The target was large ribosomal subunit protein uL23.

Target sequence: MSAVNAQTKYDEGRLMQVLVAPIVSEKATMIAEKSNSVTFKVLQDATKYEIKAAVELMFKVNVKAVAVLNIKGKTKRFGKSVGRRDNLRKAYVTLQAGQELNLGGESA

Starting minibinder sequence: SEEELERRMRSVRLRLRMEPRMPRYQVLELRKEFVRLFKELIKLRYGRLIRESRSERAREIYREFYRAKKELAERYLRELEAAQ

Predicted starting complex, target first:
């Protein structure tokens, strides 16, 4: 096994894709206020470690924890055939204490 | 359209994964093309998200996120150009 592990799995090209969009909802806002956690839609194949790296790269913050959740899209059954569905993968990213993403700071 | 850009980006990703003997200059050119497509995609995606928002807070969140992604994409493009 090669000793050289160039970070090809986590290069910036990959990491910039990982966070698809912030999820902005009443529930996500409450989570952000209660637990300093930001909610993102992420790639279907994104790992917790890629998500952590992407947030730290984009926002220059320290991530305390990442939780991921796969939400089933429309469930389709075509008899015995496989149903094609678009799933949603969400990430709940908790920041270290004292760190925030200052999104929406209007007049400062 | 967003869908067309996503399709083109998937095609580039697939080529990069499935052609391991591709010359380095061609790999770099494909990665630069991917970043250019990505910049177009996020412009369209976040423009739409902002137009559809009903809250100024949501619009500001999308603007900040777009700005962060654009800056990251531009930095990566500079790194690819330096690697030639």
């Amino acid at each position: 096994m090669s000793a050289v592990n160039a970070q090809t799995k986590y290069d910036e090209g990959r990491l910039m894709q990982v966070l698809v969009a912030p999820i902005v909802s009443e529930k996500a806002t409450m989570i952000a206020e209660k637990s300093n956690s930001v909610t993102f839609k992420v790639l279907q194949d994104a790992t917790k470690y890629e998500i952590k790296a992407a947030v730290e790269l984009m926002f220059k913050v320290n991530v305390k924890a990442v939780a991921v959740l796969n939400i089933k899209g429309k469930t389709k059954r075509f008899g015995k055939s496989v149903g094609r569905r678009d799933n949603l993968r969400k990430a709940y990213v908790t920041l270290q204490a004292g760190q925030e993403l200052n999104l929406g700071g209007e007049s400062a | 359209s967003e869908e067309e850009l996503e399709r083109r980006m998937r095609s580039v990703r697939l080529r990069l994964r499935m052609e391991p003997r591709m010359p380095r200059y061609q790999v770099l050119e494909l990665r630069k093309e991917f970043v250019r497509l990505f910049k177009e995609l996020i412009k369209l995606r976040y423009g739409r998200l902002i137009r559809e928002s009903r809250s100024e807070r949501a619009r500001e969140i999308y603007r900040e996120f777009y700005r962060a992604k654009k800056e990251l994409a531009e930095r990566y493009l500079r790194e690819l150009e330096a690697a030639q």

All structures and outcomes described here were computed by a predictive model rather than measured, and real binding may differ.

The first trial, F38L+Y62R+F65E, was predicted to be severely damaging. In the starting binder, Phe65 had nestled among the target's Leu19, Ala21, Pro22, Phe40, Met58 and Phe59, while Tyr62 lay against target Pro22 and Val24, and Phe38 against target Met16. The variant could not be placed reliably on the target. A charged glutamate probably suited that nonpolar patch poorly, although the other replacements may have contributed. The starting design remained the current lead.

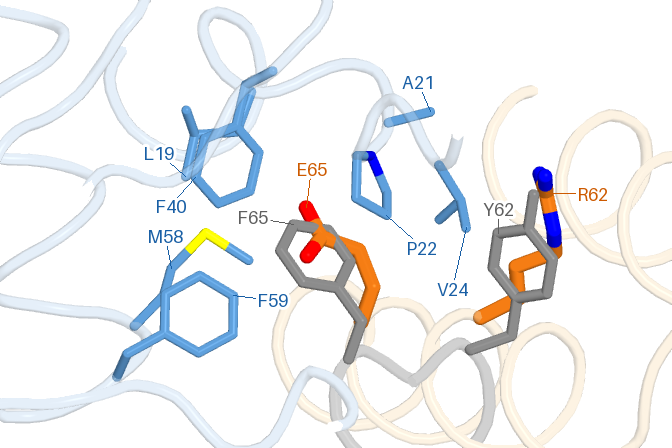
F65E and Y62R near target Pro22, Val24, Phe40 and Phe59, with old side chains in gray, new ones in orange and target residues in blue. Dashes in these pictures mark polar contacts in a single prediction; only those that persist from model to model count as bonds in the text.

The next trial, E56N+F65I, was computed to be unfavorable. Binder position 56 made no consistent contact with either side chain. Ile65 reached the target's Pro22, Phe59 and Leu103, but gave up Leu19, Ala21, Phe40 and Met58, and binder Phe34 came away from target Met16. Being hydrophobic was apparently not enough at position 65, where a short, branched side chain covered less than the ring had.

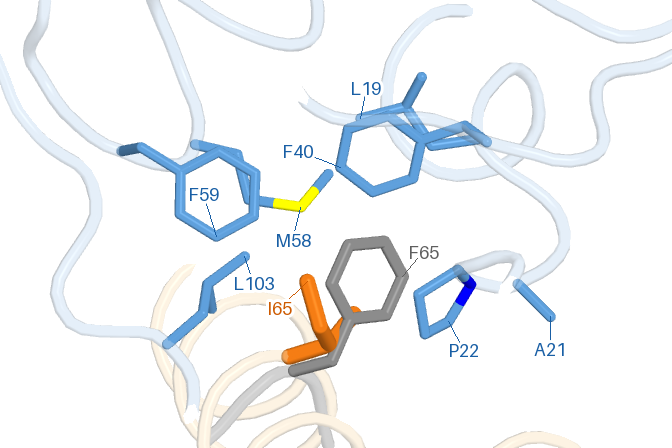
F65I among target Leu19, Ala21, Pro22, Phe40, Met58, Phe59 and Leu103.

With R45Y+K69W, predicted affinity decreased sharply. Binder Arg45 had only grazed target Val20, but Lys69 had donated hydrogen bonds to the backbone of target Met16 and Leu19 while resting against Met58. No dependable binding arrangement emerged for the variant. A bulky indole is a poor substitute for an ammonium group on a flexible chain, which made position 69 the likelier cause.

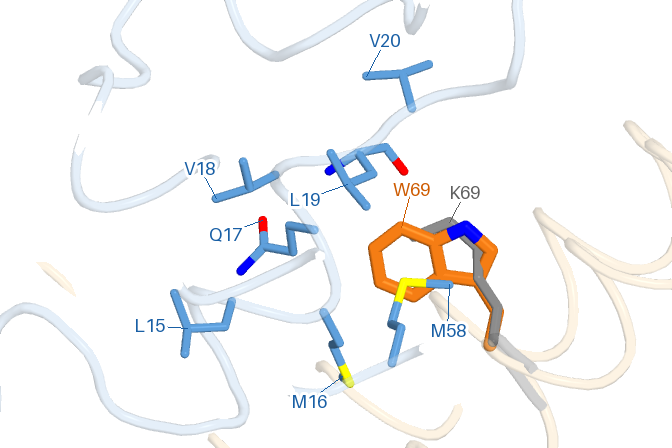
K69W, with the variant superimposed on the earlier design's pose, beside target Met16, Leu19 and Met58.

E64N+K69F+R75Y was predicted to be strongly deleterious. Phe69 lay against target Leu19 and Met58, but its ring could not supply the lysine's hydrogen bonds. Asn64 only skimmed target Leu103, where glutamate had packed, and Tyr75 lost the arginine's faint contact with target Leu57. The binder's Phe34, Tyr46 and Ile61 also lost interactions, suggesting that the disturbance spread across the interface.

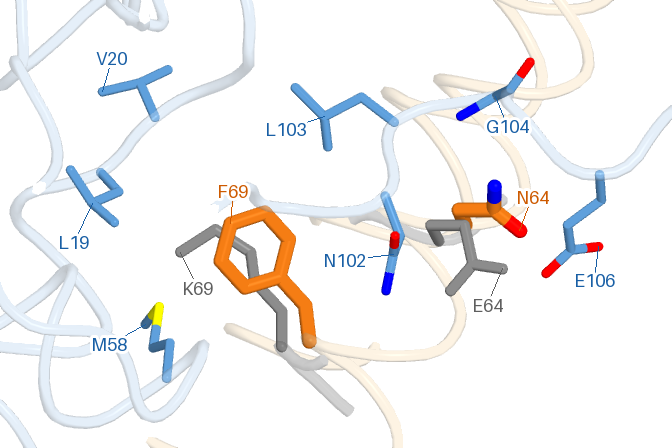
K69F and E64N with target Leu19, Met58, Asn102, Leu103 and Gly104.

Predicted affinity decreased with V35G+Y76Q. Binder Tyr76 had covered the target's Glu12, Gly13 and Met16, which glutamine hardly reached. Gly35 lost the valine's light touch on target Met16, and binder Phe34 also left that methionine. Losing a broad aromatic surface was a plausible cause, though glycine may also have loosened the binder's second helix.

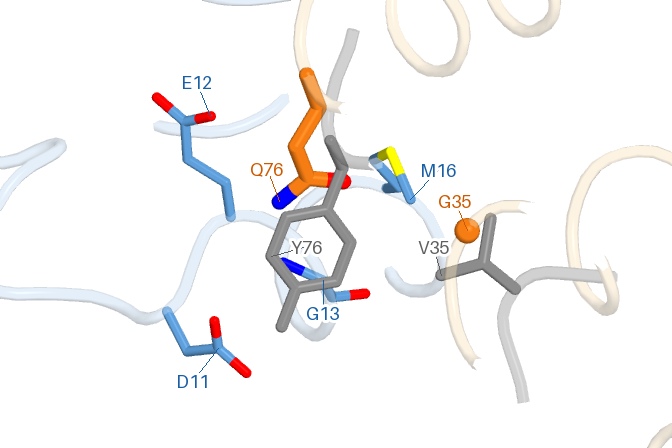
Y76Q and V35G beside target Asp11, Glu12, Gly13 and Met16.

R8K+V35I+E60A was predicted to be neutral. Binder position 8 had no stable contact before or after. Ile35 settled more fully against target Met16, whereas Ala60 kept little of the glutamate's contact with target Gly104. Binder Arg57 also gained a hydrogen bond to target Thr29. These small shifts may have cancelled out or simply mattered little, and the replacements were not kept.

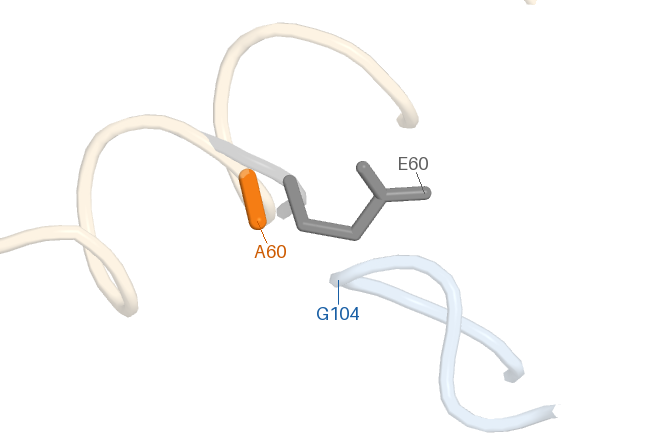
E60A next to target Gly104.

V35I+E64K was predicted to be tolerated, with no clear gain. Lys64 kept the contact with target Leu103 and added Gly104, so reversing the charge there appeared to cost little. This time Ile35 found no steady partner, which cast doubt on its earlier contact. The binder's Phe34 and Leu72 slipped off target Met16, and its Glu60 off target Gly104, without an evident penalty. The current lead was unchanged.

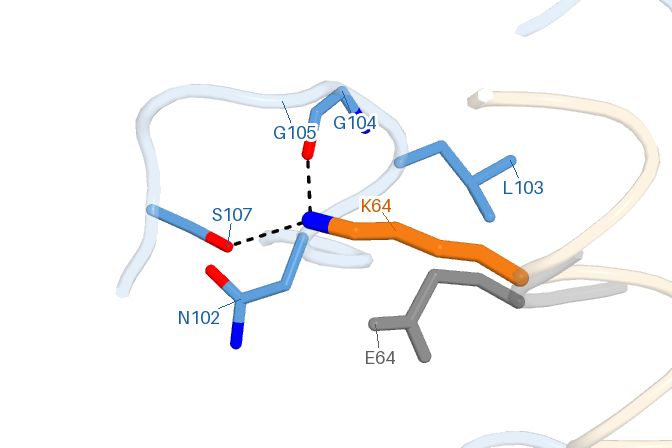
E64K alongside target Asn102, Leu103, Gly104 and Gly105.

The trial of F34I+F65W+K69M was computed to be highly unfavorable. It removed the Phe34 ring from target Met16 and Gln17, enlarged the ring at binder position 65, and took away the amino group of Lys69. The resulting complex was too uncertain for its contacts to be read. Tryptophan may have crowded the nonpolar patch, and methionine could not donate the lysine's hydrogen bonds, but the effects could not be separated.

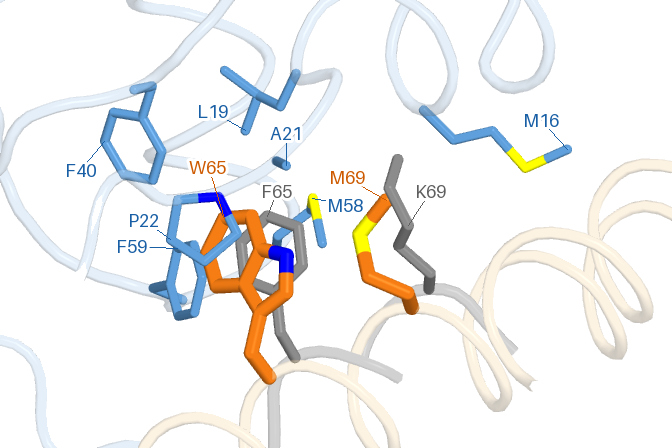
F65W and K69M with target Met16, Leu19, Pro22, Phe40, Met58 and Phe59.

For F34Y+I61L+Y62M, the prediction was a decrease in affinity. Tyr34 hydrogen-bonded to target Gln17 and rested on Gly13 in place of Met16. Leu61 held on to target Val24 but lost Pro22 and Leu103, while Met62 met target Ala21 instead of Pro22 and Val24. The binder's Phe38 and Phe65 picked up contacts, but these perhaps failed to make up for thinner coverage of the target's proline.

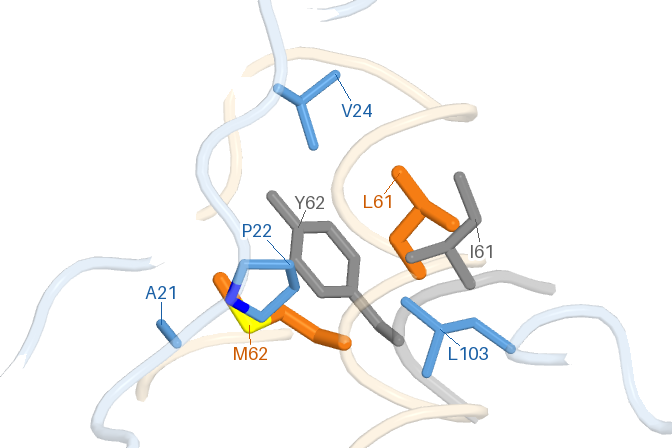
I61L and Y62M near target Ala21, Pro22, Val24 and Leu103.

E64Q+K69D+E79Q was predicted to be damaging. Asp69 lost the lysine's backbone hydrogen bonds and merely brushed target Met58, as might be expected of a short, acidic side chain facing carbonyl oxygens. Gln64 shifted from target Leu103 to Asn102, and the binder's Tyr46, Ile61 and Phe65 each lost an interaction. Gln79 removed a negative charge from beside target Glu12, but any benefit was hidden in the combination.

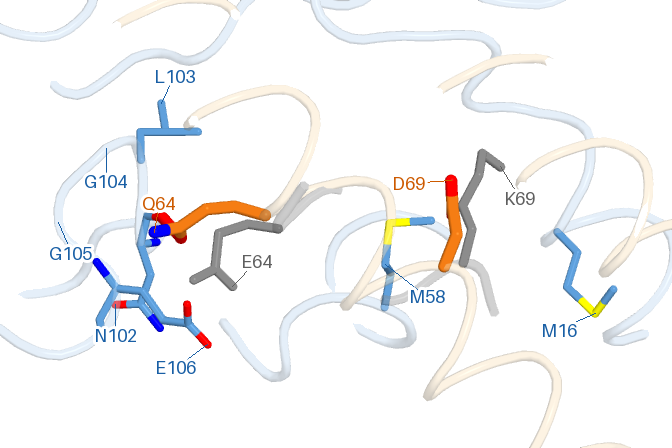
E64Q and K69D with target Met16, Met58, Asn102 and Leu103.

A large decrease in predicted affinity followed Y62N+F65N. Both binder rings, which together had covered target Pro22 and its nonpolar neighbors, became small polar amides, and the model found no convincing way to seat the binder. As in the first trial, this part of the target seemed to need substantial hydrophobic side chains.

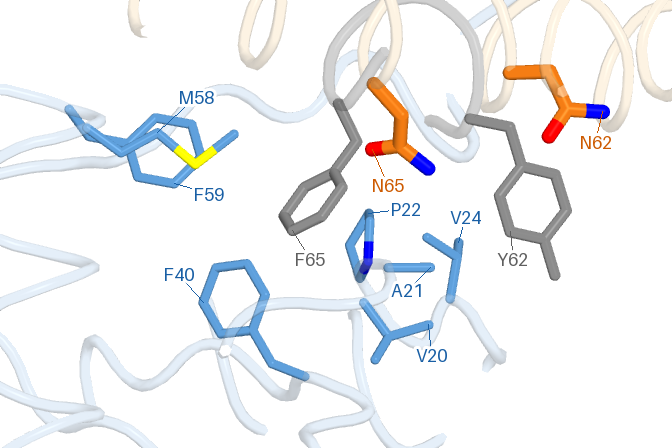
F65N and Y62N near target Ala21, Pro22, Val24, Phe40, Met58 and Phe59.

R57K+I61Y+K69W was computed to be unfavorable. Lys57, like the arginine before it, only grazed target Thr29. Tyr61 kept target Val24 and Leu103 but lost Pro22, and Trp69 leaned on target Leu19 and Met58 without the lysine's hydrogen bonds. Among other shifts, binder Arg13 gained a salt bridge to target Asp11, and binder Arg45 took over from Tyr46 in bonding to the backbone of target Val20. Tryptophan could thus be accommodated at position 69, but its packing apparently did not replace what lysine offered. The starting design was still the current lead.

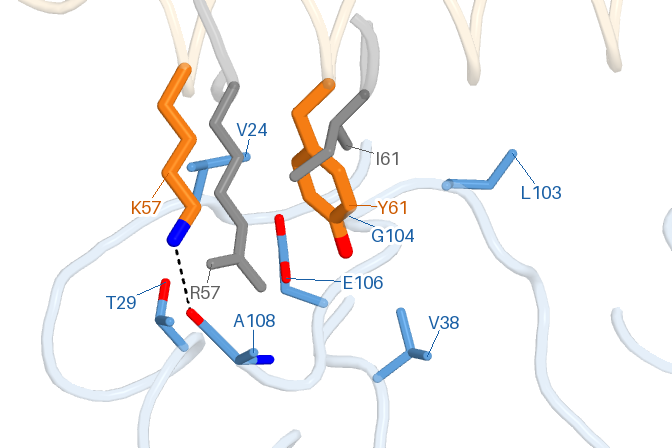
I61Y and R57K with target Val24, Thr29 and Leu103.

E64D+E79K was predicted to be advantageous. Binder Glu79 had sat close to the similarly charged Glu12 of the target, and lysine turned that likely repulsion into a salt bridge. The shorter Asp64 stayed against target Leu103 and added a hydrogen bond to the backbone of Gly104. Binder Phe38 also gained target Gln17, and Phe65 gained target Val20. Either replacement could have driven the improvement, and both were carried forward into the current lead.

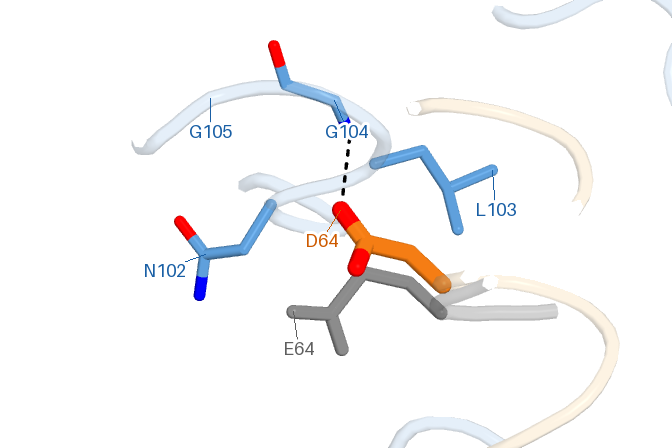
E64D beside target Asn102, Leu103, Gly104 and Gly105.

On that background, R31K+Y46F+A68Y increased predicted affinity. Binder Ala68 had touched target Met58 and Phe59, and the much larger tyrosine kept both while extending to Leu103. Phe46 rested on target Ala21 and, lacking a hydroxyl, gave up the hydrogen bond to the backbone of Val20, which was evidently dispensable here. Binder position 31 made no lasting contact either way. Fuller packing by Tyr68 was a reasonable explanation, though it was not tested alone. All three replacements joined the current lead.

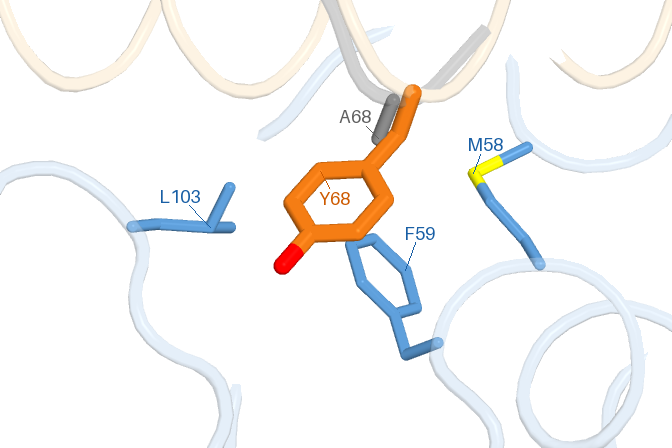
A68Y against target Met58, Phe59 and Leu103.

Relative to this design, R45L+F46M+D64T was predicted to be deleterious. Leu45 stayed at the fringe of target Val20, as arginine had. Met46 lost the ring's packing against target Ala21 and only skimmed Val20 and Pro22. Thr64 still touched target Leu103, but hydrogen-bonded to its backbone rather than that of Gly104, and binder Phe65 lost contact with that leucine. Looser packing at either site may have been responsible, and the variant was set aside.

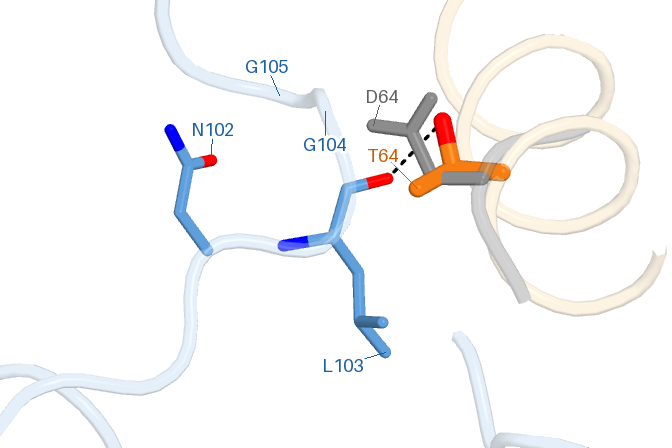
D64T alongside target Asn102, Leu103, Gly104 and Gly105.

R13K+V35T left predicted affinity essentially unchanged. In the current lead, Arg13 hydrogen-bonded to target Gln17, which Lys13 scarcely reached. Thr35 sat against target Met16 just as the similarly shaped valine did. Neither that hydrogen bond nor a strictly nonpolar side chain at position 35 seemed essential, and the replacements were not adopted.

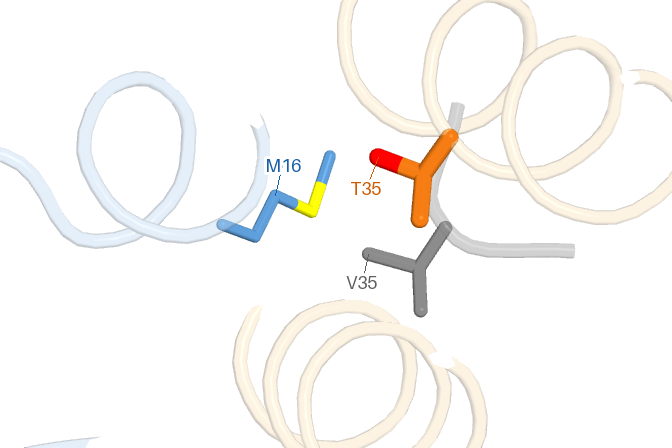
V35T next to target Met16.

The best design overall therefore carried R31K+Y46F+E64D+A68Y+E79K. It was predicted to be far more favorable than the starting binder, with a confidently modelled interface.

Final sequence: SEEELERRMRSVRLRLRMEPRMPRYQVLELKKEFVRLFKELIKLRFGRLIRESRSERAREIYRDFYRYKKELAERYLRKLEAAQ

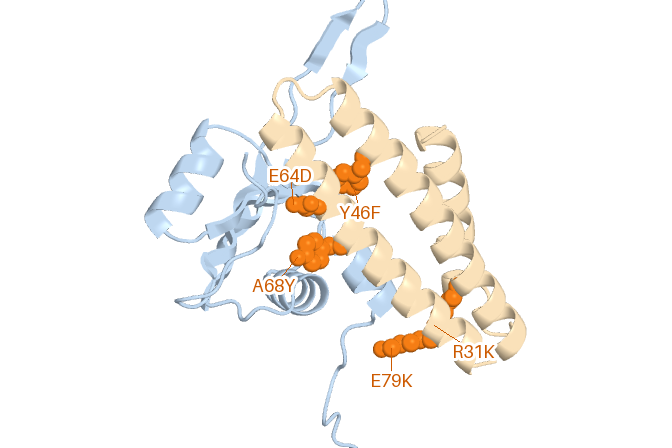
The whole final complex, with the target in pale blue, the binder in pale orange and side chains that differ from the start as orange spheres.

Taken together, the predictions favored a binder whose third helix covered the target's nonpolar surface and supplied a few well-placed polar groups. At its center was Phe65, spanning target Leu19 through Pro22 as well as Phe40, Met58, Phe59 and Leu103. The binder's Ile61 and Tyr62 covered target Pro22 and Val24, its Tyr68 bridged target Met58, Phe59 and Leu103, and its Phe46 placed a ring on target Ala21. Large hydrophobic side chains at binder positions 34, 38, 72 and 76 surrounded target Met16.

The favored polar groups were Lys69, bonding to the backbone of target Met16 and Leu19, and, as a pair, Asp64 at the backbone of target Gly104 and Lys79 opposite target Glu12. Binder positions 8, 13 and 60 appeared more forgiving, as did position 35 when it kept a branched side chain.

The predictions argued against shrinking, enlarging or adding polarity to Phe65, trading Lys69 for a hydrophobic or acidic residue, and uncovering target Pro22 or the surface beneath binder Tyr76. Because replacements always came in combination, these preferences remained inferences. They were best supported at positions 65 and 69, where every variant that altered either residue was computed to be unfavorable.